# Tuning a helical minibinder against an Rrf2 family regulator

The binder covers the N-terminal helix of an Rrf2 family transcriptional regulator from Flavobacteriales, along with a nearby loop and the start of the helix that follows it. This surface mixes proline and aromatic side chains with charged ones.

Target sequence: MFSKACEYGIRSVLFIAEQSEQDKRSNVTEISKAVDSPEPFTAKICQQMARSGIILSKKGPKGGFYIEKDSKLTLADIVSCIDGDKIFNGCCLGLQFCSSENPCPVHDEYLVIREGLTSMCENNTVIELASKIRSGETFLKM

Starting binder: DHKYSKKTRKEMRKILKLIEDGTATRKTLMKRAFELADIALKEEPEAQEAVVQLMRAMPKDHIDLKKMRKLLKEYLQ

Here is the predicted structure of the unmutated complex.
């Protein structure tokens, strides 16, 4: 499903979004502690996401990573940045040309699952998910 | 038979050699771990967990060389 980098990336962005709602920017040390990921690995993932425009950064003593409060960033944007789009449009058996006209043995059943996954990722903004975590409705760390 | 690519295993063997030769330092081990991380992030997602576990064995104030050696031997089987 999602790579380890993607798992940590999503959790990192949700933490950054929660902090950004409080007008706080987050450094790599704070992020790595919050998501329980090694700081060097966290730094690589955050660097990739910043280069892609998923998260923003500001230099200086009050600097760090953040997202804009009116961001429409979705889970799909993060997944595409880290793992690419294969999970949204690929065959579960890895067949390059699997389609309705050249189906793999499970094509029709997998299409429903893939559409559900795509919908979940596209319909959930980072801001909405961060709000649920902050309110205590859902949890990021267990 | 091999969980990891030839490229990944080559980098893992470099780390193991540093440990077995008794020449490993935090700086040299972390440099090798970053090279492995670049491979795992760019082209080999299956290796990302191995990178995480190796980095967890090198917390800021300590290097658990015994754990790193055990992990690497397991990964290279």
């Amino acid at each position: 499903m999602f790579s380890k980098a993607c798992e940590y990336g999503i959790r990192s962005v949700l933490f950054i979004a929660e902090q950004s709602e409080q007008d706080k920017r987050s450094n790599v040390t704070e992020i790595s502690k919050a998501v329980d990921s090694p700081e060097p690995f966290t730094a690589k993932i955050c660097q990739q996401m910043a280069r892609s425009g998923i998260i923003l950064s500001k230099k200086g003593p009050k600097g760090g990573f953040y997202i804009e409060k009116d961001s429409k960033l979705t889970l799909a944007d993060i997944v595409s940045c880290i793992d690419g789009d294969k999970i949204f449009n690929g065959c579960c058996l890895g067949l390059q040309f699997c389609s309705s006209e050249n189906p793999c043995p499970v094509h029709d059943e997998y299409l429903v699952i893939r559409e559900g996954l795509t919908s979940m990722c596209e319909n959930n903004t980072v801001i909405e998910l961060a709000s649920k975590i902050r309110s205590g409705e859902t949890f990021l760390k267990m | 038979d091999h969980k990891y690519s030839k490229k990944t295993r080559k980098e893992m063997r470099k780390i193991l050699k540093l440990i077995e030769d008794g020449t490993a330092t935090r700086k040299t081990l972390m440099k090798r771990a970053f090279e492995l991380a670049d491979i795992a992030l760019k082209e080999e997602p299956e290796a990302q967990e191995a990178v995480v576990q190796l980095m967890r064995a090198m917390p800021k104030d300590h290097i658990d060389l015994k754990k790193m050696r055990k992990l690497l031997k397991e990964y290279l089987q």

All structures and effects here are predicted, with no binding measurements behind them. Mutations are always in the binder, and each mutant is built on and compared with the template, meaning the best design so far.

## The central contacts of helices 2 and 3

L41F/V52T/R56Q is expected to hurt badly, and no reliable pose emerges. In the template, Leu41 and Val52 rest against target Phe41, while Arg56 pairs with target Asp36 and hydrogen-bonds to target Tyr8. Glutamine cannot keep that salt bridge, and threonine brings a hydroxyl into a nonpolar contact.

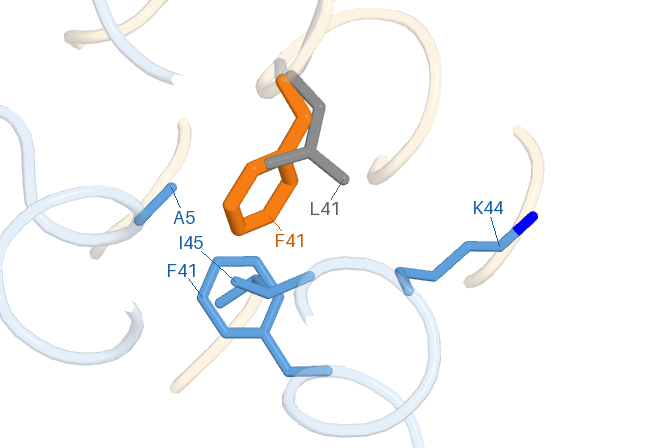
L41F overlaid on the template pose near target Phe41 and Lys44, with the old side chain gray, the new one orange and target residues blue. These views use one predicted model apiece and draw its polar contacts as dashes; the text goes by what most predictions agree on, which may be fewer bonds.

With D38V/Q48K/M55Q, predicted binding is much weaker and the pose is uncertain. Valine removes the charge that pairs Asp38 with target Lys44. Lysine replaces an amide that hydrogen-bonds to the backbone of target Lys4 and Ala5, and position 55 turns polar where methionine covers target Pro38, Pro40 and Phe41.

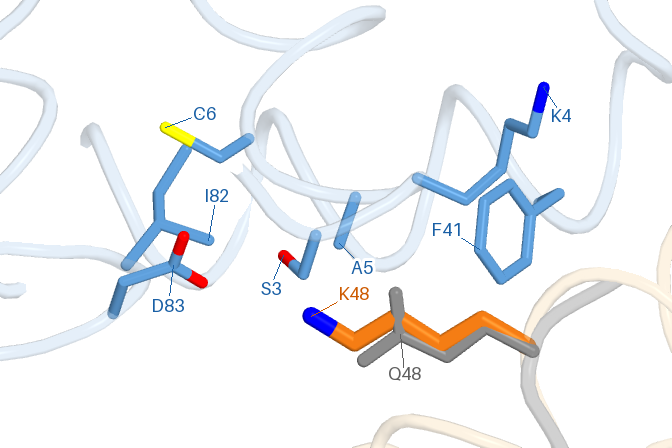
Q48K overlaid on the template pose near target Lys4, Ala5 and Phe41.

M30I/E49D/V52L makes the modelled interaction weaker. Ile30 only grazes target Pro40, and the shorter Asp49 touches target Lys4 without the salt bridge. Leu52 reaches further, to target Lys4 and Tyr8, but binder Leu41, Gln48 and Val51 all lose target Phe41. The extra bulk may prop the helices away from that ring.

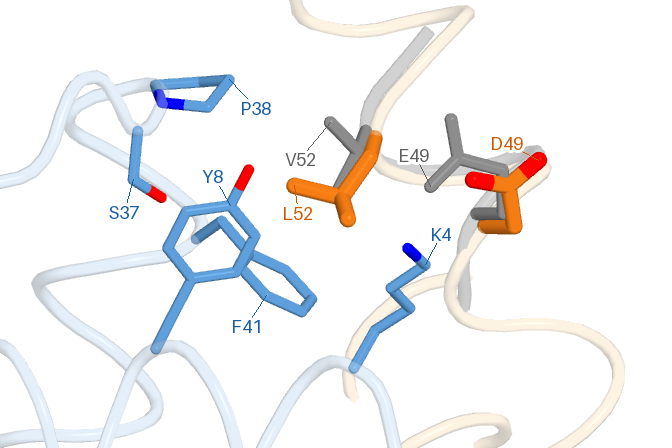
V52L and E49D with target Lys4, Tyr8 and Phe41.

The predicted effect of Q48I/V52F/R56Q/K60R is strongly negative, with no dependable pose. Arg60 keeps the charge that pairs with target Glu39, but isoleucine cannot make Gln48's side-chain hydrogen bonds, position 56 is again neutral, and phenylalanine may crowd target Pro38 and Phe41.

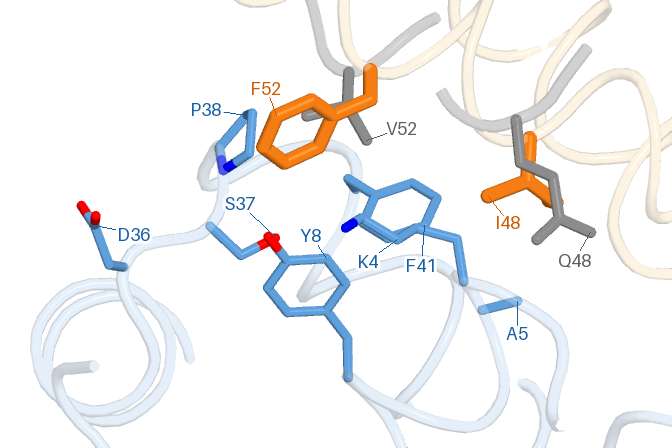
Q48I and V52F near target Ala5, Pro38 and Phe41.

## The interface rim and the supporting scaffold

For T28N/R32E/E44D/P45K, predicted binding is weaker and the binder's placement is unclear. Of these positions only Pro45 reaches the target, brushing its Ser3, so the contacts do not explain the loss.

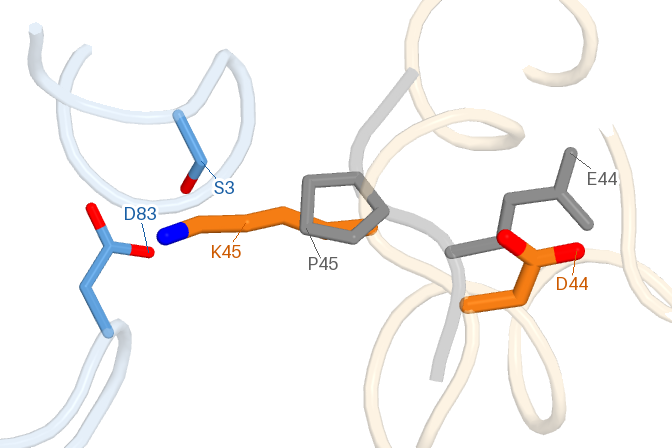
P45K and E44D near target Ser3 and Asp83.

R32E/F34D/P45R is expected to help greatly and becomes the template. Arg45 packs against target Ser3, hydrogen-bonds to the backbone of target Met1 and forms a salt bridge with target Asp83. Asp34 gives up the ring's contact with target Pro40 but pairs with target Lys44, which binder Ala37 now also touches. Glu32 stays out of contact.

Better charge matching is a plausible cause, though no mutation is isolated. Charge at 45 does not guarantee a gain, since the previous mutant carries lysine there.

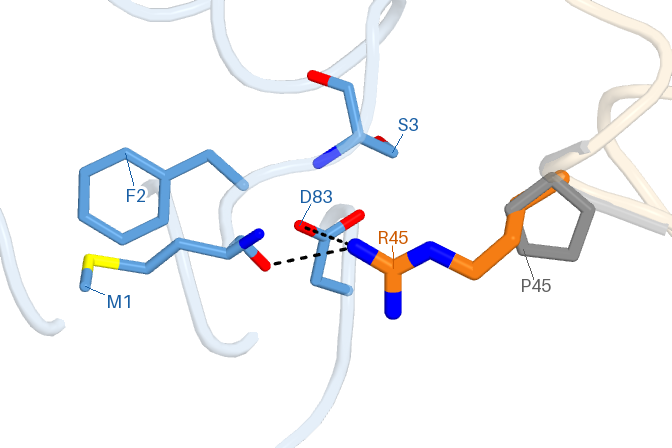
P45R with target Met1, Ser3 and Asp83.

With E44D/L65F/K70A, the modelled interaction gets much weaker. None of these residues holds a steady target contact, yet binder Arg45 loses its hydrogen bond to target Met1 and binder Lys60 its salt bridge to target Glu39. Binder Gln48 gains packing on target Lys4. An indirect shift in the scaffold may be responsible.

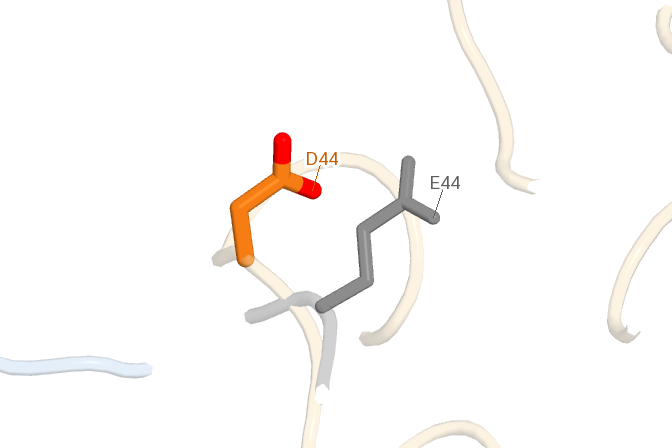
E44D, with no target residue close enough to draw.

D21S/K27E/A33L/K70A has a positive predicted effect and is carried forward as the template. All four positions lie away from the target, and Arg45 again loses its bond to target Met1, so the contacts offer no explanation. That bond appears dispensable, and K70A alone is unlikely to account for the preceding loss.

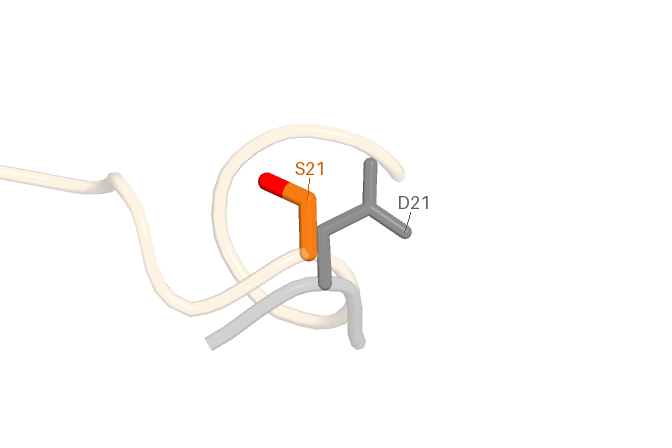
D21S, with no target residue close enough to draw.

## Around target Lys44, Asp83 and Phe41

D34W/V51Q/M55I/K60H is expected to hurt severely and leaves the pose unresolved. It removes the charges facing target Lys44 and Glu39, as histidine is mostly neutral. Against target Phe41, it also makes position 51 polar and swaps flexible methionine for a branched side chain.

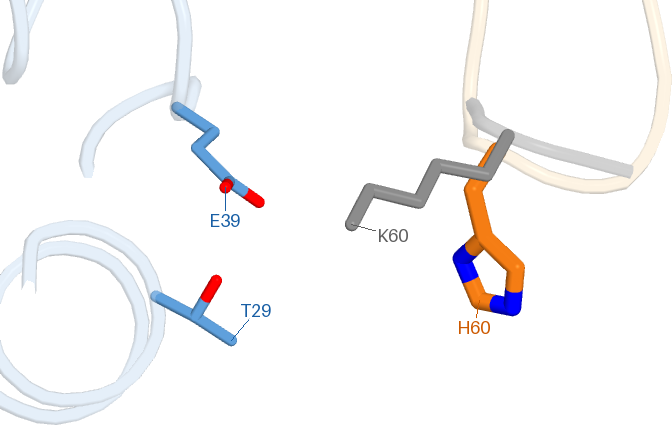
K60H overlaid on the template pose near target Thr29 and Glu39.

E11T/D34L/R45Q leaves predicted binding about the same, so the template stays. Leu34 packs on target Lys44 without a salt bridge, and binder Ala37 loses that contact. Gln45 still touches target Ser3 and now hydrogen-bonds to target Asp83, while Thr11 is remote. Neither salt bridge seems essential when packing and a hydrogen bond take over.

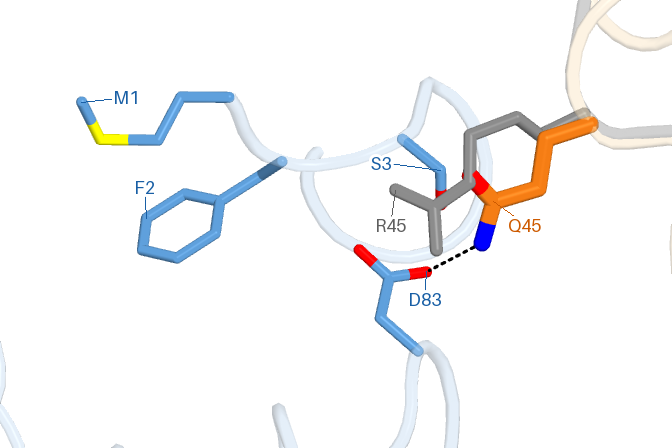
R45Q with target Ser3 and Asp83.

L41S/V51F/R56Y makes the modelled interaction far weaker, and no clear pose is found. Serine offers little of leucine's nonpolar surface to target Phe41 and Lys44, phenylalanine may overfill valine's place, and tyrosine cannot form Arg56's salt bridge with target Asp36.

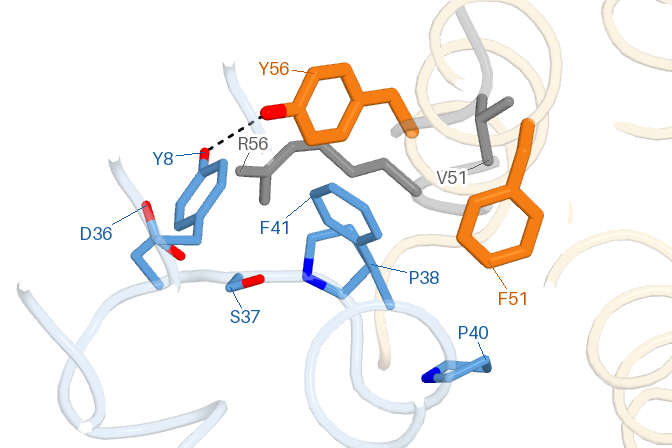
R56Y and V51F near target Tyr8, Asp36 and Phe41.

The predicted effect of A37Q/D38E/R45Q/Q48S is heavily negative, with the docking uncertain. R45Q was tolerated earlier, which points to the others. Serine is probably too short to reach the target backbone as Gln48 does, and longer side chains at 37 and 38 may fit poorly around target Lys44.

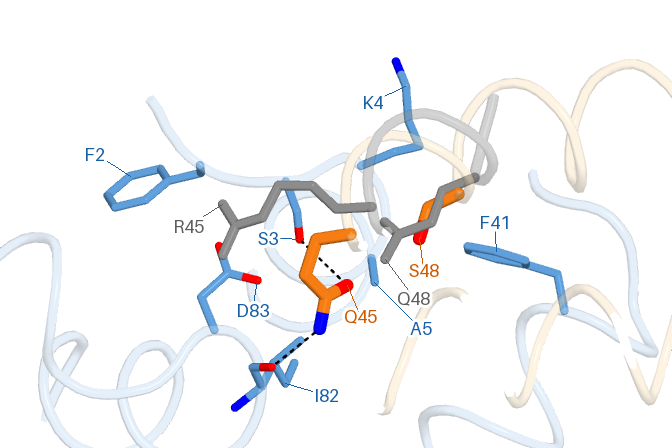
R45Q and Q48S near target Lys4, Ala5 and Asp83.

L41I/Q48F/V51L gives much weaker predicted binding and no trustworthy pose. All three original residues touch target Phe41, and all three replacements are hydrophobic. Hydrophobicity alone seems insufficient: the shapes change, and phenylalanine cannot supply Gln48's hydrogen bonds.

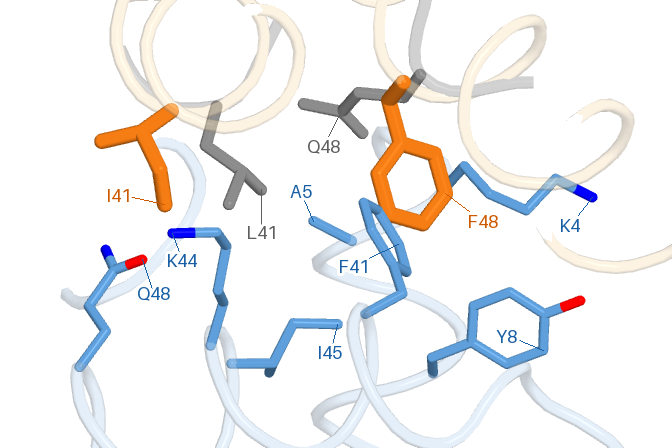
Q48F and L41I overlaid on the template pose near target Ala5, Phe41 and Lys44.

## Along target Pro38 to Lys44 and the adjoining helix

V51R/M55W/K60T is expected to hurt a great deal, and the binder finds no settled position. Arginine puts a charge where Val51 meets target Phe41, tryptophan may be too large for Met55's place over the target's prolines, and threonine gives up the salt bridge to target Glu39.

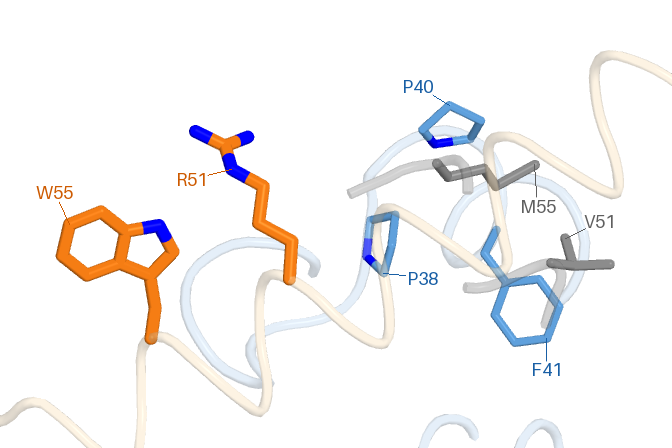
M55W and V51R overlaid on the template pose near target Pro38, Pro40 and Phe41.

With D34Y/Q48L/K60E, the modelled interaction weakens sharply and the pose is in doubt. Leucine is close to glutamine in size but lacks its amide, and Glu60 would likely repel target Glu39. Tyrosine is harder to blame, since the starting design also has a ring at 34.

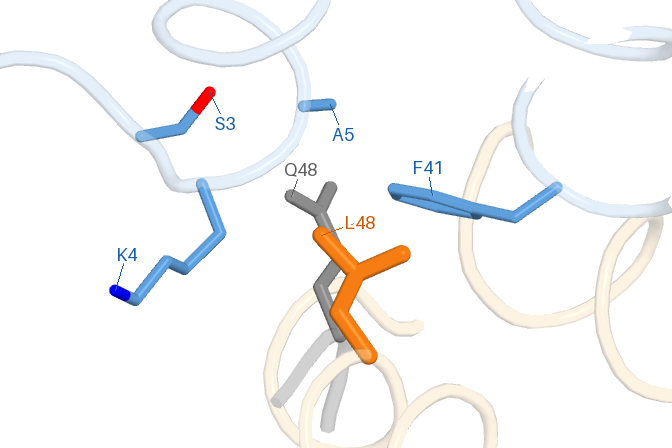
Q48L near target Lys4, Ala5 and Phe41.

D34E/A37H/D38Q/K60Q has a large negative predicted effect, without a credible pose. Glu34 stays acidic, but the glutamines remove the charges with which Asp38 and Lys60 pair with target Lys44 and Glu39. Histidine may also crowd target Lys44 where alanine fits.

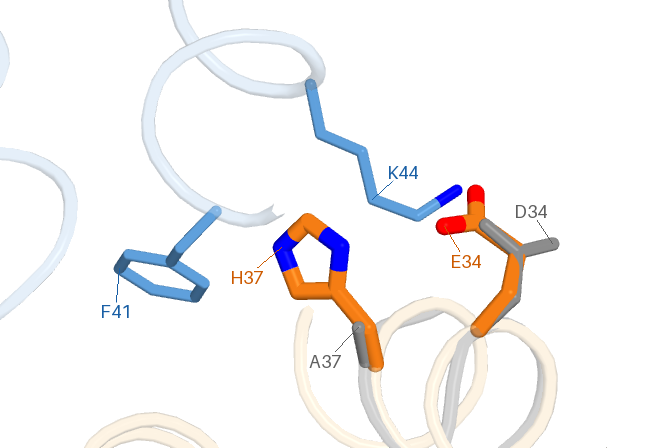
D34E and A37H overlaid on the template pose near target Phe41 and Lys44.

Predicted binding is far weaker for L41Y/E49D/M55A, and its pose is unreliable. Alanine strips away most of Met55's nonpolar surface, and tyrosine adds bulk beside target Phe41. Asp49 already fell short of a salt bridge with target Lys4 in an earlier mutant.

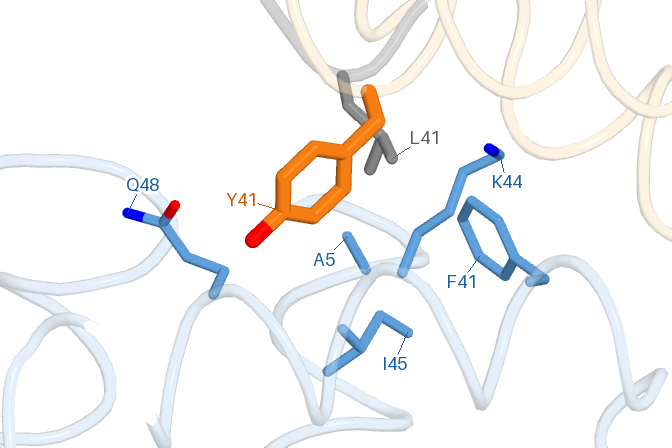
L41Y near target Phe41 and Lys44.

M30Y/L41V/V52G/R56Y is expected to hurt markedly, with no convincing pose. Tyrosine replaces the flexible Met30 against target Pro40, and smaller residues at 41 and 52 probably leave gaps around target Phe41. Glycine also tends to destabilize helices, and the charge facing target Asp36 is gone.

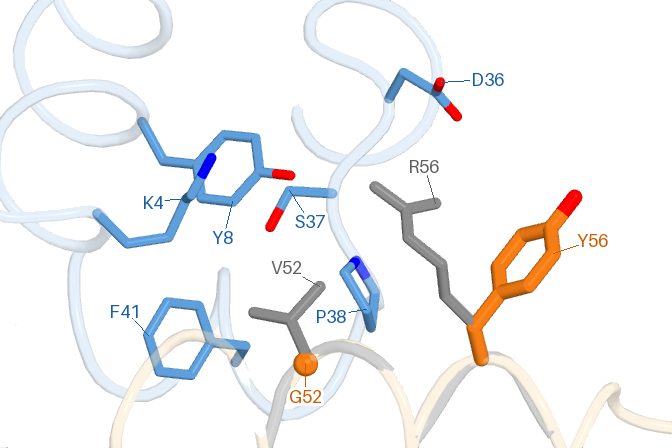
R56Y and V52G overlaid on the template pose near target Tyr8, Asp36 and Pro38.

## What this target wants

The best design combines R32E/F34D/P45R with D21S/K27E/A33L/K70A. Its predicted binding is much stronger than the starting binder's, and its interface is modelled with confidence.

Final binder: DHKYSKKTRKEMRKILKLIESGTATRETLMKELDELADIALKEEREAQEAVVQLMRAMPKDHIDLKKMRALLKEYLQ

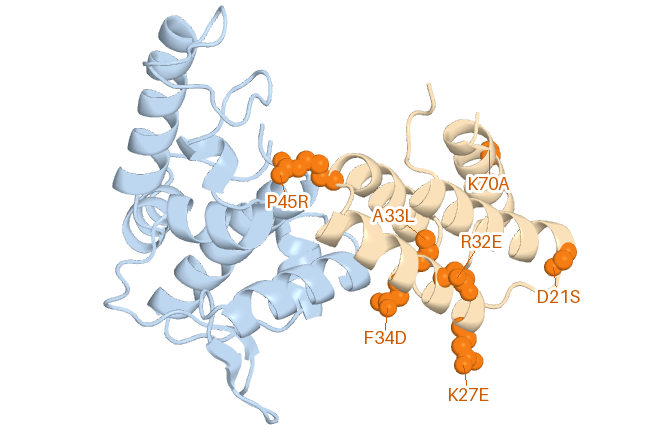
The final complex, with the target pale blue, the binder pale orange and side chains that differ from the start as orange spheres.

Because the mutations come in groups, preferences at single positions are inferences. The predictions favor a closely fitted nonpolar center, with binder Met30, Leu41, Val51, Val52 and Met55 covering target Pro38, Pro40 and Phe41. Around it, they favor binder Gln48 for hydrogen bonds to the target backbone and Arg56 for target Tyr8 and Asp36. They also favor keeping binder Asp38, Glu49 and Lys60 opposite target Lys44, Lys4 and Glu39, respectively, with a small residue at binder position 37.

The rim allows more choice. Binder position 34 accepts aspartate or leucine against target Lys44, and position 45 accepts arginine or glutamine reaching target Asp83.

The predictions argue against resizing the central side chains, making them polar, or replacing Gln48 or Arg56. Positions away from the target also deserve care, since changing them can move predicted binding in either direction.